# An antibody Fv against the small subunit of exodeoxyribonuclease 7

A helical surface crowded with acidic and polar side chains poses an awkward problem: a binder has to replace the water around those groups while packing against the nonpolar residues between them. The target here was such a protein, the small subunit of bacterial exodeoxyribonuclease 7. Nothing was measured, and all structures and outcomes came from computational prediction.

Target: MPEEMTFEQALKSLEEAVAQLEKGQMPLDESLDCFEAGVQSANLCRKKLQAVESRIETLMKNSDGSFTTEPFSEDDGQD

Starting Fv: VH: QVQLVESGPALVKPTQTLTLTCSFSGFSLKFGYRSISWIRQPPGKALEWLALIESDDKKEYSSSLKTRLTISKDTSKSQVVLTMTNMDPVDTATYYCARGTYDPTDGSIYFDLWGRGTLVTVSS VL: QPVLTQPPSASGTPGQRVTISCSGSSSNTIDHPVSWYQQVPGTAPKLLIYGDSNRPSGVPDRFSGSKSATSASLAISGLQSEDEADYYCAARASSSTYEIVFGGGTKLTVL

Here is the predicted structure of the unmutated complex.
């Protein structure tokens, strides 16, 4: 069963892409492919961080008047 | 030049094993979010997805055919190989290899580059 | 097993707008982004639309895609004779698998 990629997996993939580009030993076509993969990993990292930011903002708004717990839903920012 | 080329064409007898090779050039399968799929089309019929292999060696097979299929890759040769066992005349089709892109933000997979296809005929 | 249902045929005259539908079978929902492929007879398929509505480079803007919870649609405006082809939708079968399902295809005839 395929798993949704986690932030840590996306970050590791991004770090691997950067390491390969920094070696400077790839043909141009492979360097472009590696860069594109890195961009996709970075975009996923950003999406995961934005979801965390939204959850933190919700918690901070709830703390202005009370502490509450809400049931998780499958679509609640997936993280 | 960015392309995929299927081996063949092939003529196989019923019960034999089909082996198809997809040779690709102008891009690599070393990096993430990229896959090679095999897709077939019987004459006059719809496309049917068979299998994929990702850059990280994850594999997926059609649930209806998975006991007959094996996919593998050799990135040093820029090749992906499909093996299909126990061939039957109903398996006569054009077989395509295609490059797939996985978008991790929405989970989609789509095929942005296709080979020209190879005819596989299974004689009765 | 998920099924994507397309009308078997569609037709239009040059200059008209034609739409081709793609409907899911389970609860009538399509849960994953849809891609669309054009296949001119005797040739390999070609990507027209991905992610429901995105056009790859080189695909004319008269091709457009849309999706609701229950169906996806490919629209071809300004219909031309070279648009006569078979059209397929595709999507992942579920979030638990990388399996891809194609629709049954729609033969578009330009009258």
């Amino acid at each position: 069963m395929p798993e949704e990629m986690t932030f840590e997996q996306a970050l590791k993939s991004l770090e691997e892409a950067v390491a390969q580009l920094e070696k400077g030993q790839m043909p141009l076509d492979e360097s472009l492919d590696c860069f594109e993969a890195g961009v996709q990993s970075a975009n996923l990292c950003r999406k995961k961080l934005q979801a965390v930011e939204s959850r933190i903002e919700t918690l901070m708004k709830n703390s202005d008047g009370s502490f509450t717990t809400e049931p998780f839903s499958e679509d609640d920012g997936q993280d | 030049q960015v392309q995929l080329v299927e081996s063949g064409p092939a003529l196989v007898k019923p019960t034999q094993t089909l082996t198809l090779t997809c040779s690709f050039s102008g891009f690599s399968l070393k990096f993430g979010y990229r896959s090679i799929s095999w897709i077939r089309q019987p004459p006059g019929k719809a496309l049917e997805w068979l299998a994929l292999i990702e850059s990280d060696d994850k594999k997926e097979y059609s649930s209806s055919l998975k006991t007959r299929l094996t996919i593998s890759k050799d990135t040093s040769k820029s090749q992906v190989v499909l093996t299909m066992t126990n061939m039957d005349p109903v398996d006569t089709a054009t077989y395509y290899c295609a490059r797939g892109t996985y978008d991790p933000t929405d989970g989609s997979i789509y095929f942005d580059l296709w080979g020209r296809g190879t005819l596989v005929t299974v004689s009765s | 097993q998920p099924v994507l249902t397309q009308p078997p045929s569609a037709s239009g005259t040059p200059g008209q707008r034609v739409t081709i539908s793609c409907s899911g079978s389970s609860s009538n929902t399509i849960d994953h982004p849809v891609s669309w492929y054009q296949q001119v007879p005797g040739t390999a398929p070609k990507l027209l639309i991905y992610g429901d509505s995105n056009r790859p480079s080189g695909v004319p803007d008269r091709f457009s895609g849309s999706k609701s919870a229950t169906s996806a649609s490919l629209a071809i405006s300004g219909l031309q004779s070279e648009d006569e082809a078979d059209y397929y939708c595709a999507a992942r079968a579920s979030s638990s698998t990388y399996e891809i399902v194609f629709g049954g295809g729609t033969k578009l005839t330009v009258l």

Heavy- and light-chain residues are prefixed H: and L: and numbered sequentially along each chain; target residues have no prefix. Each variant was made from the parent, the best design at that point, and compared with it.

## CDR-H1 and CDR-H3 along the helical face

With H:Lys30 changed to Asp, the Fv was predicted to bind less readily, and the substitution was dropped. The lysine had packed against Glu30 and formed a salt bridge with it, whereas the variant could not be placed reliably. Setting one carboxylate against another was probably the cause.

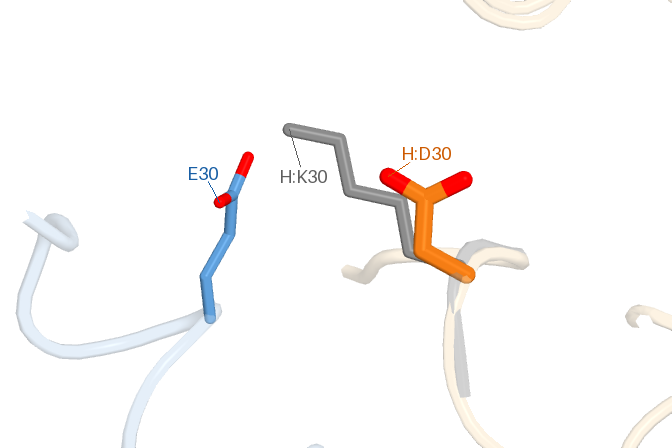
H:Lys30 to Asp, overlaid on the parent's pose near Glu30, with the old side chain gray, the new one orange and the target blue. The close-ups each come from a single predicted structure, whose polar contacts are dashed; the description keeps to bonds found in a majority of the models.

For H:Gly32 to Pro with H:Thr105 to Val, predicted binding was stronger, and this variant became the parent. Proline rested on Ala37, which glycine had only grazed. Valine kept threonine's packing and backbone hydrogen bond with Lys47 and also reached Asn43 and Leu44. Both plausibly added nonpolar contact, though their contributions could not be separated.

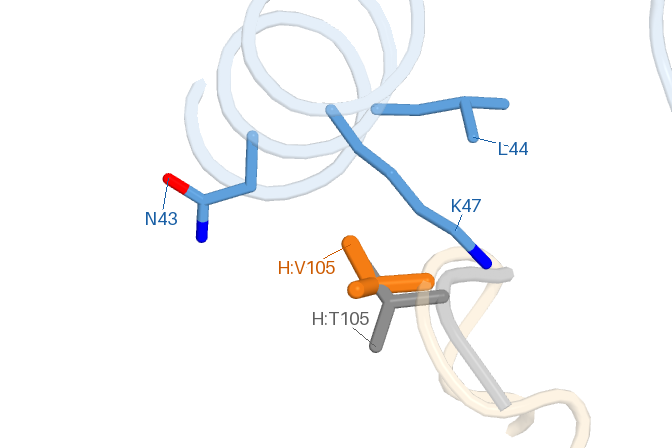
H:Thr105 to Val beside Asn43, Leu44 and Lys47.

Carrying H:Gly26 to Lys, H:Tyr33 to Ile and H:Asp103 to Glu, the Fv bound far worse in the model and was set aside. No dependable pose emerged. The glycine and aspartate had merely brushed Asp29 and Gln40, respectively, but the tyrosine had lain across Met5, Ala37, Gln40 and Ser41 and hydrogen-bonded to Ser41. That made its loss the leading suspect.

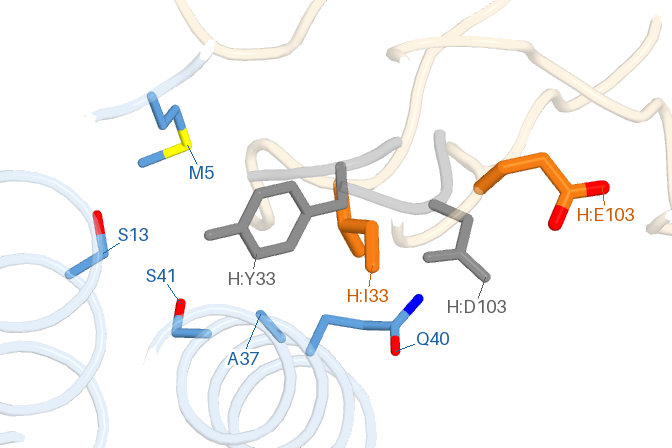
H:Tyr33 to Ile and H:Asp103 to Glu, overlaid on the parent's pose near Met5, Ala37, Gln40 and Ser41.

## The light-chain loops

Given L:Thr29 to Ile and L:Ile100 to Val, the Fv was expected to bind about as before, so the parent stayed. Neither position, in CDR-L1 and CDR-L3 respectively, made persistent contact with the target before or after.

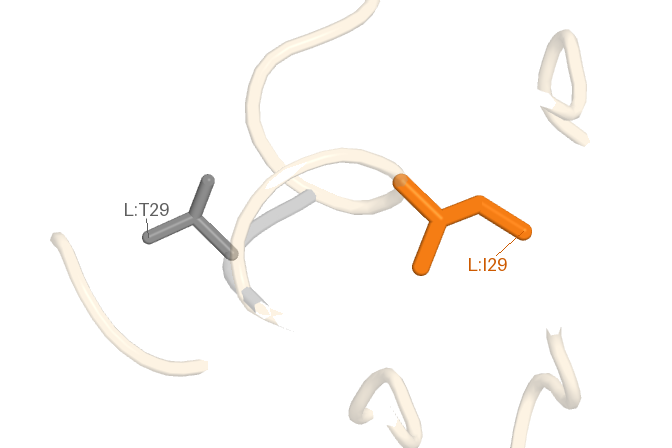
L:Thr29 to Ile, with the parent overlaid on the new pose and no target residue near enough to draw.

## CDR-H1 and the acidic patch

The variant combining H:Ser28 to Lys, H:Lys30 to Met and H:Tyr33 to Lys had far weaker predicted binding and was discarded. Its placement was uncertain. It gave up the serine hydroxyl that had bonded to Asp33, the charge paired with Glu30 and the aromatic ring over Ala37. New lysines elsewhere in the loop did not compensate, which suggested that the position of a charge mattered more than the total.

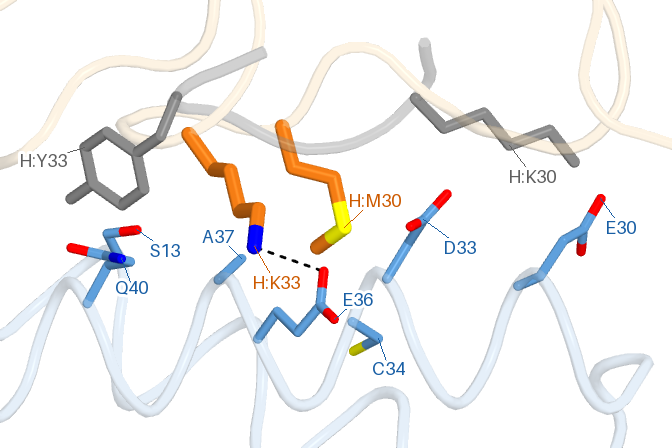
H:Tyr33 to Lys and H:Lys30 to Met, with target residues including Glu30, Asp33, Ala37 and Gln40.

Carrying H:Ser28 to Tyr alone, the Fv was predicted to bind better and became the parent. The side-chain hydrogen bond to Asp33 went, but the backbone one remained, and the ring packed against Asp29 and Glu30. The broader contact apparently outweighed both that loss and the departure of H:Pro32 from Ala37.

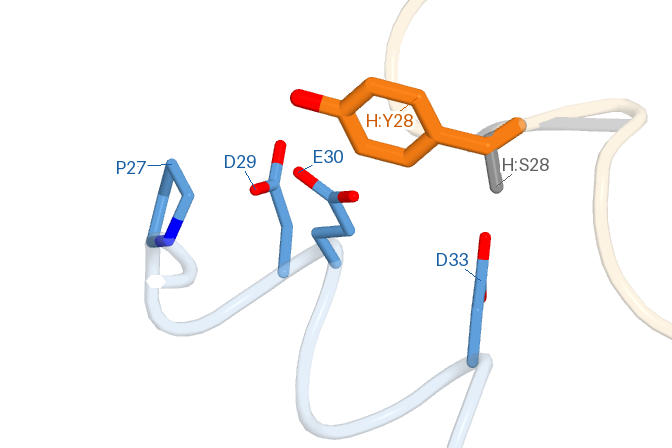
H:Ser28 to Tyr beside Pro27, Asp29, Glu30 and Asp33.

When H:Tyr28, H:Lys30 and H:Val105 all became Ser, the Fv bound far less readily in the model, and the parent was retained. There was no trustworthy pose. Serine was presumably too small to replace the ring on Asp29 and Glu30, the salt bridge to Glu30, or the packing on Asn43, Leu44 and Lys47, but the blame could not be divided.

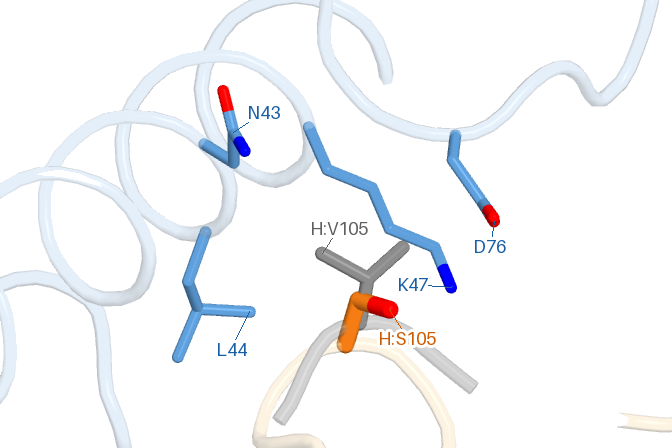
H:Val105 to Ser with Asn43, Leu44, Lys47 and Asp76.

## The rim of the heavy-chain site

For H:Gly26 to Pro, at the start of CDR-H1, computed binding was weaker, and the variant was not kept. Glycine's glancing contact with Asp29 disappeared. H:Pro32 regained Ala37, but H:Tyr102 lost a backbone hydrogen bond to Gln40, so the more constrained loop may have shifted how the Fv sat.

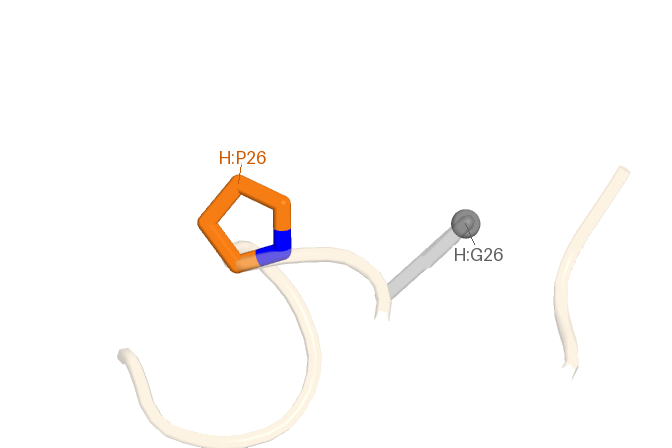
H:Gly26 to Pro, with the parent overlaid on the new pose and no target residue within drawing range.

Carrying H:Asp56 to Tyr in CDR-H2, the Fv bound worse in the prediction and was passed over. Neither side chain engaged the target consistently, and H:Pro32 again settled on Ala37. The contacts did not explain the decline.

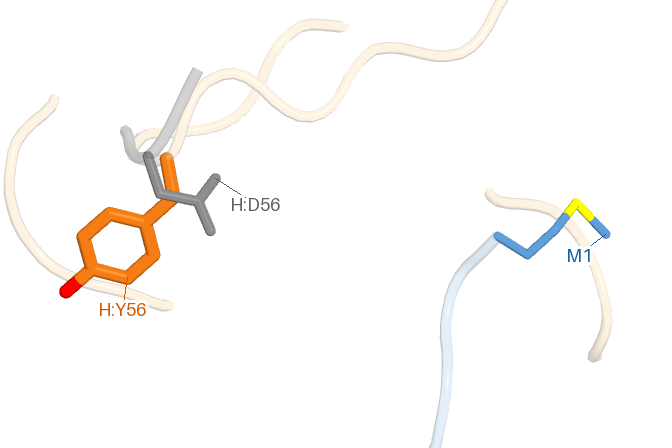
H:Asp56 to Tyr, shown with Met1.

With H:Gly26 to Pro, H:Asp56 to Tyr and H:Asp112 to His together, the Fv was predicted to bind more readily, and all three were carried forward. H:Pro26 now packed on Asp29, while H:Tyr28 lost that contact and its backbone bond to Asp33. H:Arg34 gained a hydrogen bond to Gln40, and H:Arg99 a salt bridge to Asp33. Positions 56 and 112 stayed clear of the target.

Removing the CDR-H3 carboxylate at 112 may have freed H:Arg99, but the histidine was never tested alone. Two substitutions that had each been unfavorable were nonetheless part of a favorable combination.

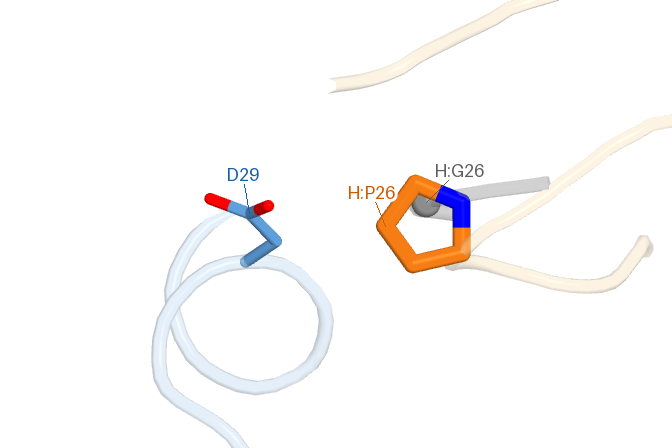
H:Gly26 to Pro beside Asp29, with the parent overlaid on the new pose.

## Around Gln40 and Leu44

For H:Tyr33 to Met, predicted binding was far weaker, and the tyrosine stayed. Methionine packed on Gln40 and Leu44 but gave up Met5, Ala37 and Ser41, including the hydrogen bond. H:Val105 lost its hold on Lys47, and CDR-H1 picked up contacts with Ser13, Gln20 and Ala37, as though the Fv had slipped. A flexible nonpolar chain seemed a poor replacement for a flat ring tipped with a hydroxyl.

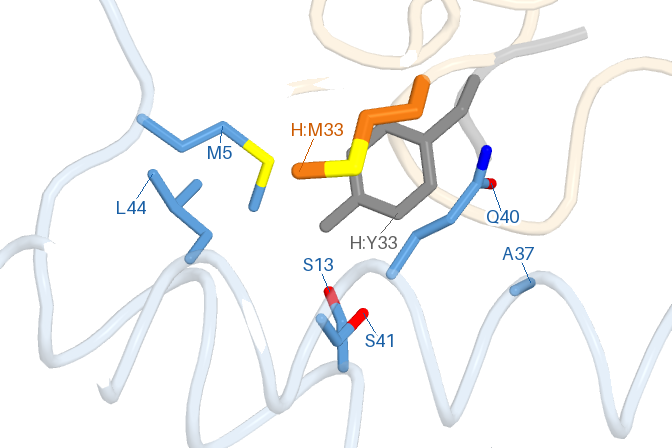
H:Tyr33 to Met among Met5, Ser13, Ala37, Gln40, Ser41 and Leu44.

Carrying H:Pro104 to Glu, the Fv bound far worse in the model and was rejected. Proline had fitted against Gln40 and Leu44; glutamate kept only Leu44, and the bond from H:Arg34 to Gln40 broke. New packing of H:Lys30 on Glu30 and H:Lys58 on Pro2 did not make up for it. Losing the compact ring, and putting a charge beside leucine, probably unsettled CDR-H3.

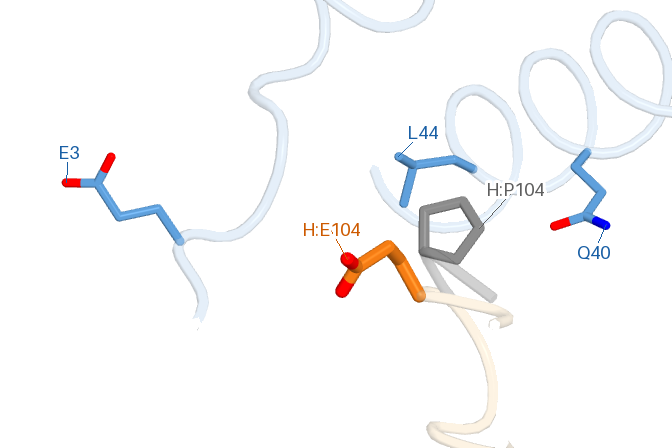
H:Pro104 to Glu with Glu3, Gln40 and Leu44.

## CDR-L3 and the target's N-terminus

With H:Ser35 to Gly and L:Ser96 to Asp, the Fv was expected to bind more readily, and it became the parent. Position 35 had no lasting target contact in either form. L:Ser96 had packed on Met1, whereas aspartate only skimmed Pro2. These contacts offered no clear reason for the gain, nor a way to assign it.

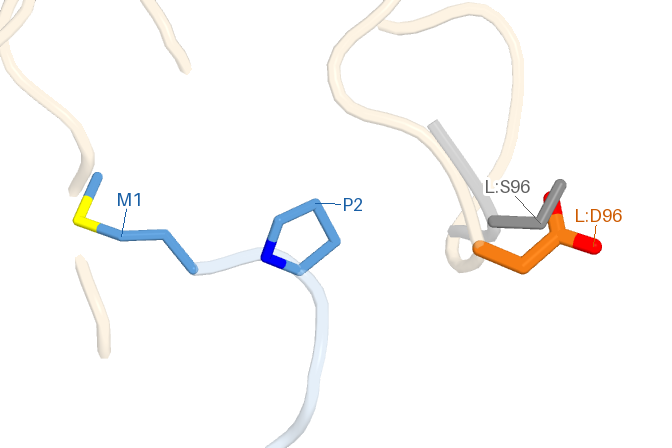
L:Ser96 to Asp near Met1 and Pro2.

For H:Arg99 to Lys with L:Tyr98 to Val, modelled binding was weaker, and neither was kept. Lysine preserved the salt bridge to Asp33, but valine covered only Pro2 where tyrosine had also covered Met1. The smaller side chain may have been responsible, though lysine's different geometry could also have mattered. A new backbone bond from H:Gln1 to Asp29 and the return of H:Pro32 to Ala37 were not enough.

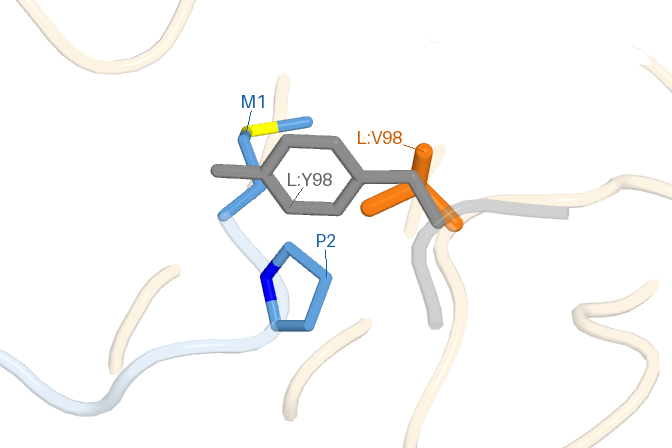
L:Tyr98 to Val beside Met1 and Pro2.

## The tip of CDR-H3

Carrying H:Pro104 to Phe, the Fv was predicted to bind far worse, so proline remained. The phenyl ring left Gln40 and Leu44 and made only marginal contact with Glu4 and Lys47. H:Phe27 lost Asp29 and H:Phe31 lost Glu30, although packing appeared elsewhere on Ala37, Pro2 and Leu44. Since both a charged and an aromatic replacement had fared badly, proline's shape and backbone restraint seemed to be what counted.

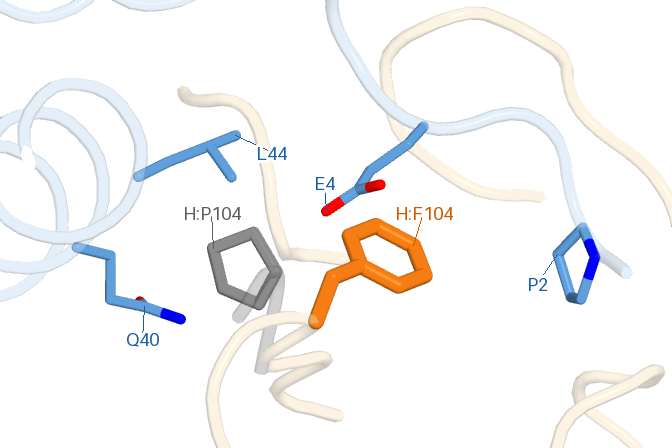
H:Pro104 to Phe with Pro2, Glu4, Gln40 and Leu44.

With H:Val105 to Thr and H:Asp106 to Asn, the Fv bound less readily in the model, and the parent stood. Threonine kept the contacts with Asn43 and Lys47, including the backbone bond, and added Leu44. Asparagine grazed Lys47, which aspartate had not steadily touched, and H:Pro32 regained Ala37. The contacts alone did not explain the drop; a more polar residue at 105, or the loss of a negative charge near Lys47, might have contributed.

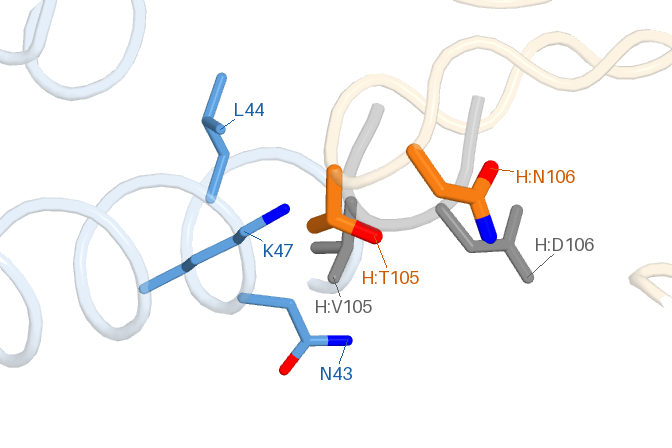
H:Val105 to Thr and H:Asp106 to Asn beside Asn43, Leu44 and Lys47.

## What the target asks of a binder

The best design overall arose from the variant with H:Ser35 to Gly and L:Ser96 to Asp. It also carried H:Pro26, H:Tyr28, H:Pro32, H:Tyr56, H:Val105 and H:His112. Its interface was modelled with confidence, and its predicted binding was far better than that of the starting Fv.

Final Fv: VH: QVQLVESGPALVKPTQTLTLTCSFSPFYLKFPYRGISWIRQPPGKALEWLALIESYDKKEYSSSLKTRLTISKDTSKSQVVLTMTNMDPVDTATYYCARGTYDPVDGSIYFHLWGRGTLVTVSS VL: QPVLTQPPSASGTPGQRVTISCSGSSSNTIDHPVSWYQQVPGTAPKLLIYGDSNRPSGVPDRFSGSKSATSASLAISGLQSEDEADYYCAARASSDTYEIVFGGGTKLTVL

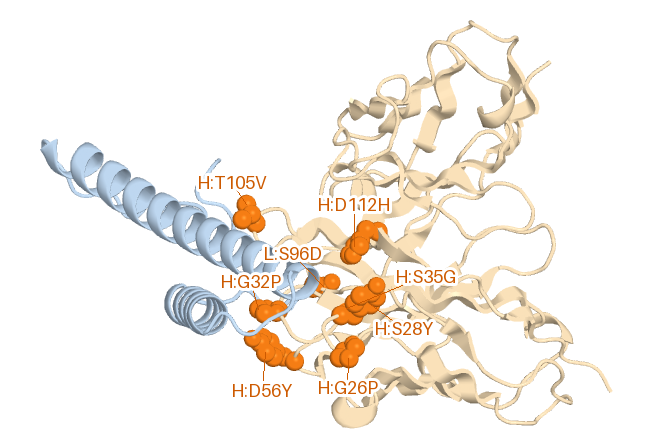
The final complex, with the target pale blue, the Fv pale orange and side chains that differ from the start as orange spheres.

The predictions favored well-placed positive charges on the acidic patch: H:Lys30 against Glu30, H:Arg34 against Asp33 and Glu36, and H:Arg99 against Asp33. Aromatic rings lay alongside, with H:Phe27 and H:Phe31 covering the stretch from Asp29 to Cys34. At the center, they favored H:Tyr33, with its ring on Met5, Ala37 and Gln40 and a hydrogen bond to Ser41.

Further along the helix, they favored compact nonpolar residues, H:Pro104 on Gln40 and Leu44 and H:Val105 on Asn43 and Lys47. At the N-terminus, H:Tyr102 and L:Tyr98 supplied broad rings for Met1 and Pro2.

They disfavored an acid facing Glu30, loss of the tyrosine at H:33, and a charged or bulky residue at H:104. Added contacts did not reliably improve predicted binding, and substitutions at the rim had to be judged in combination.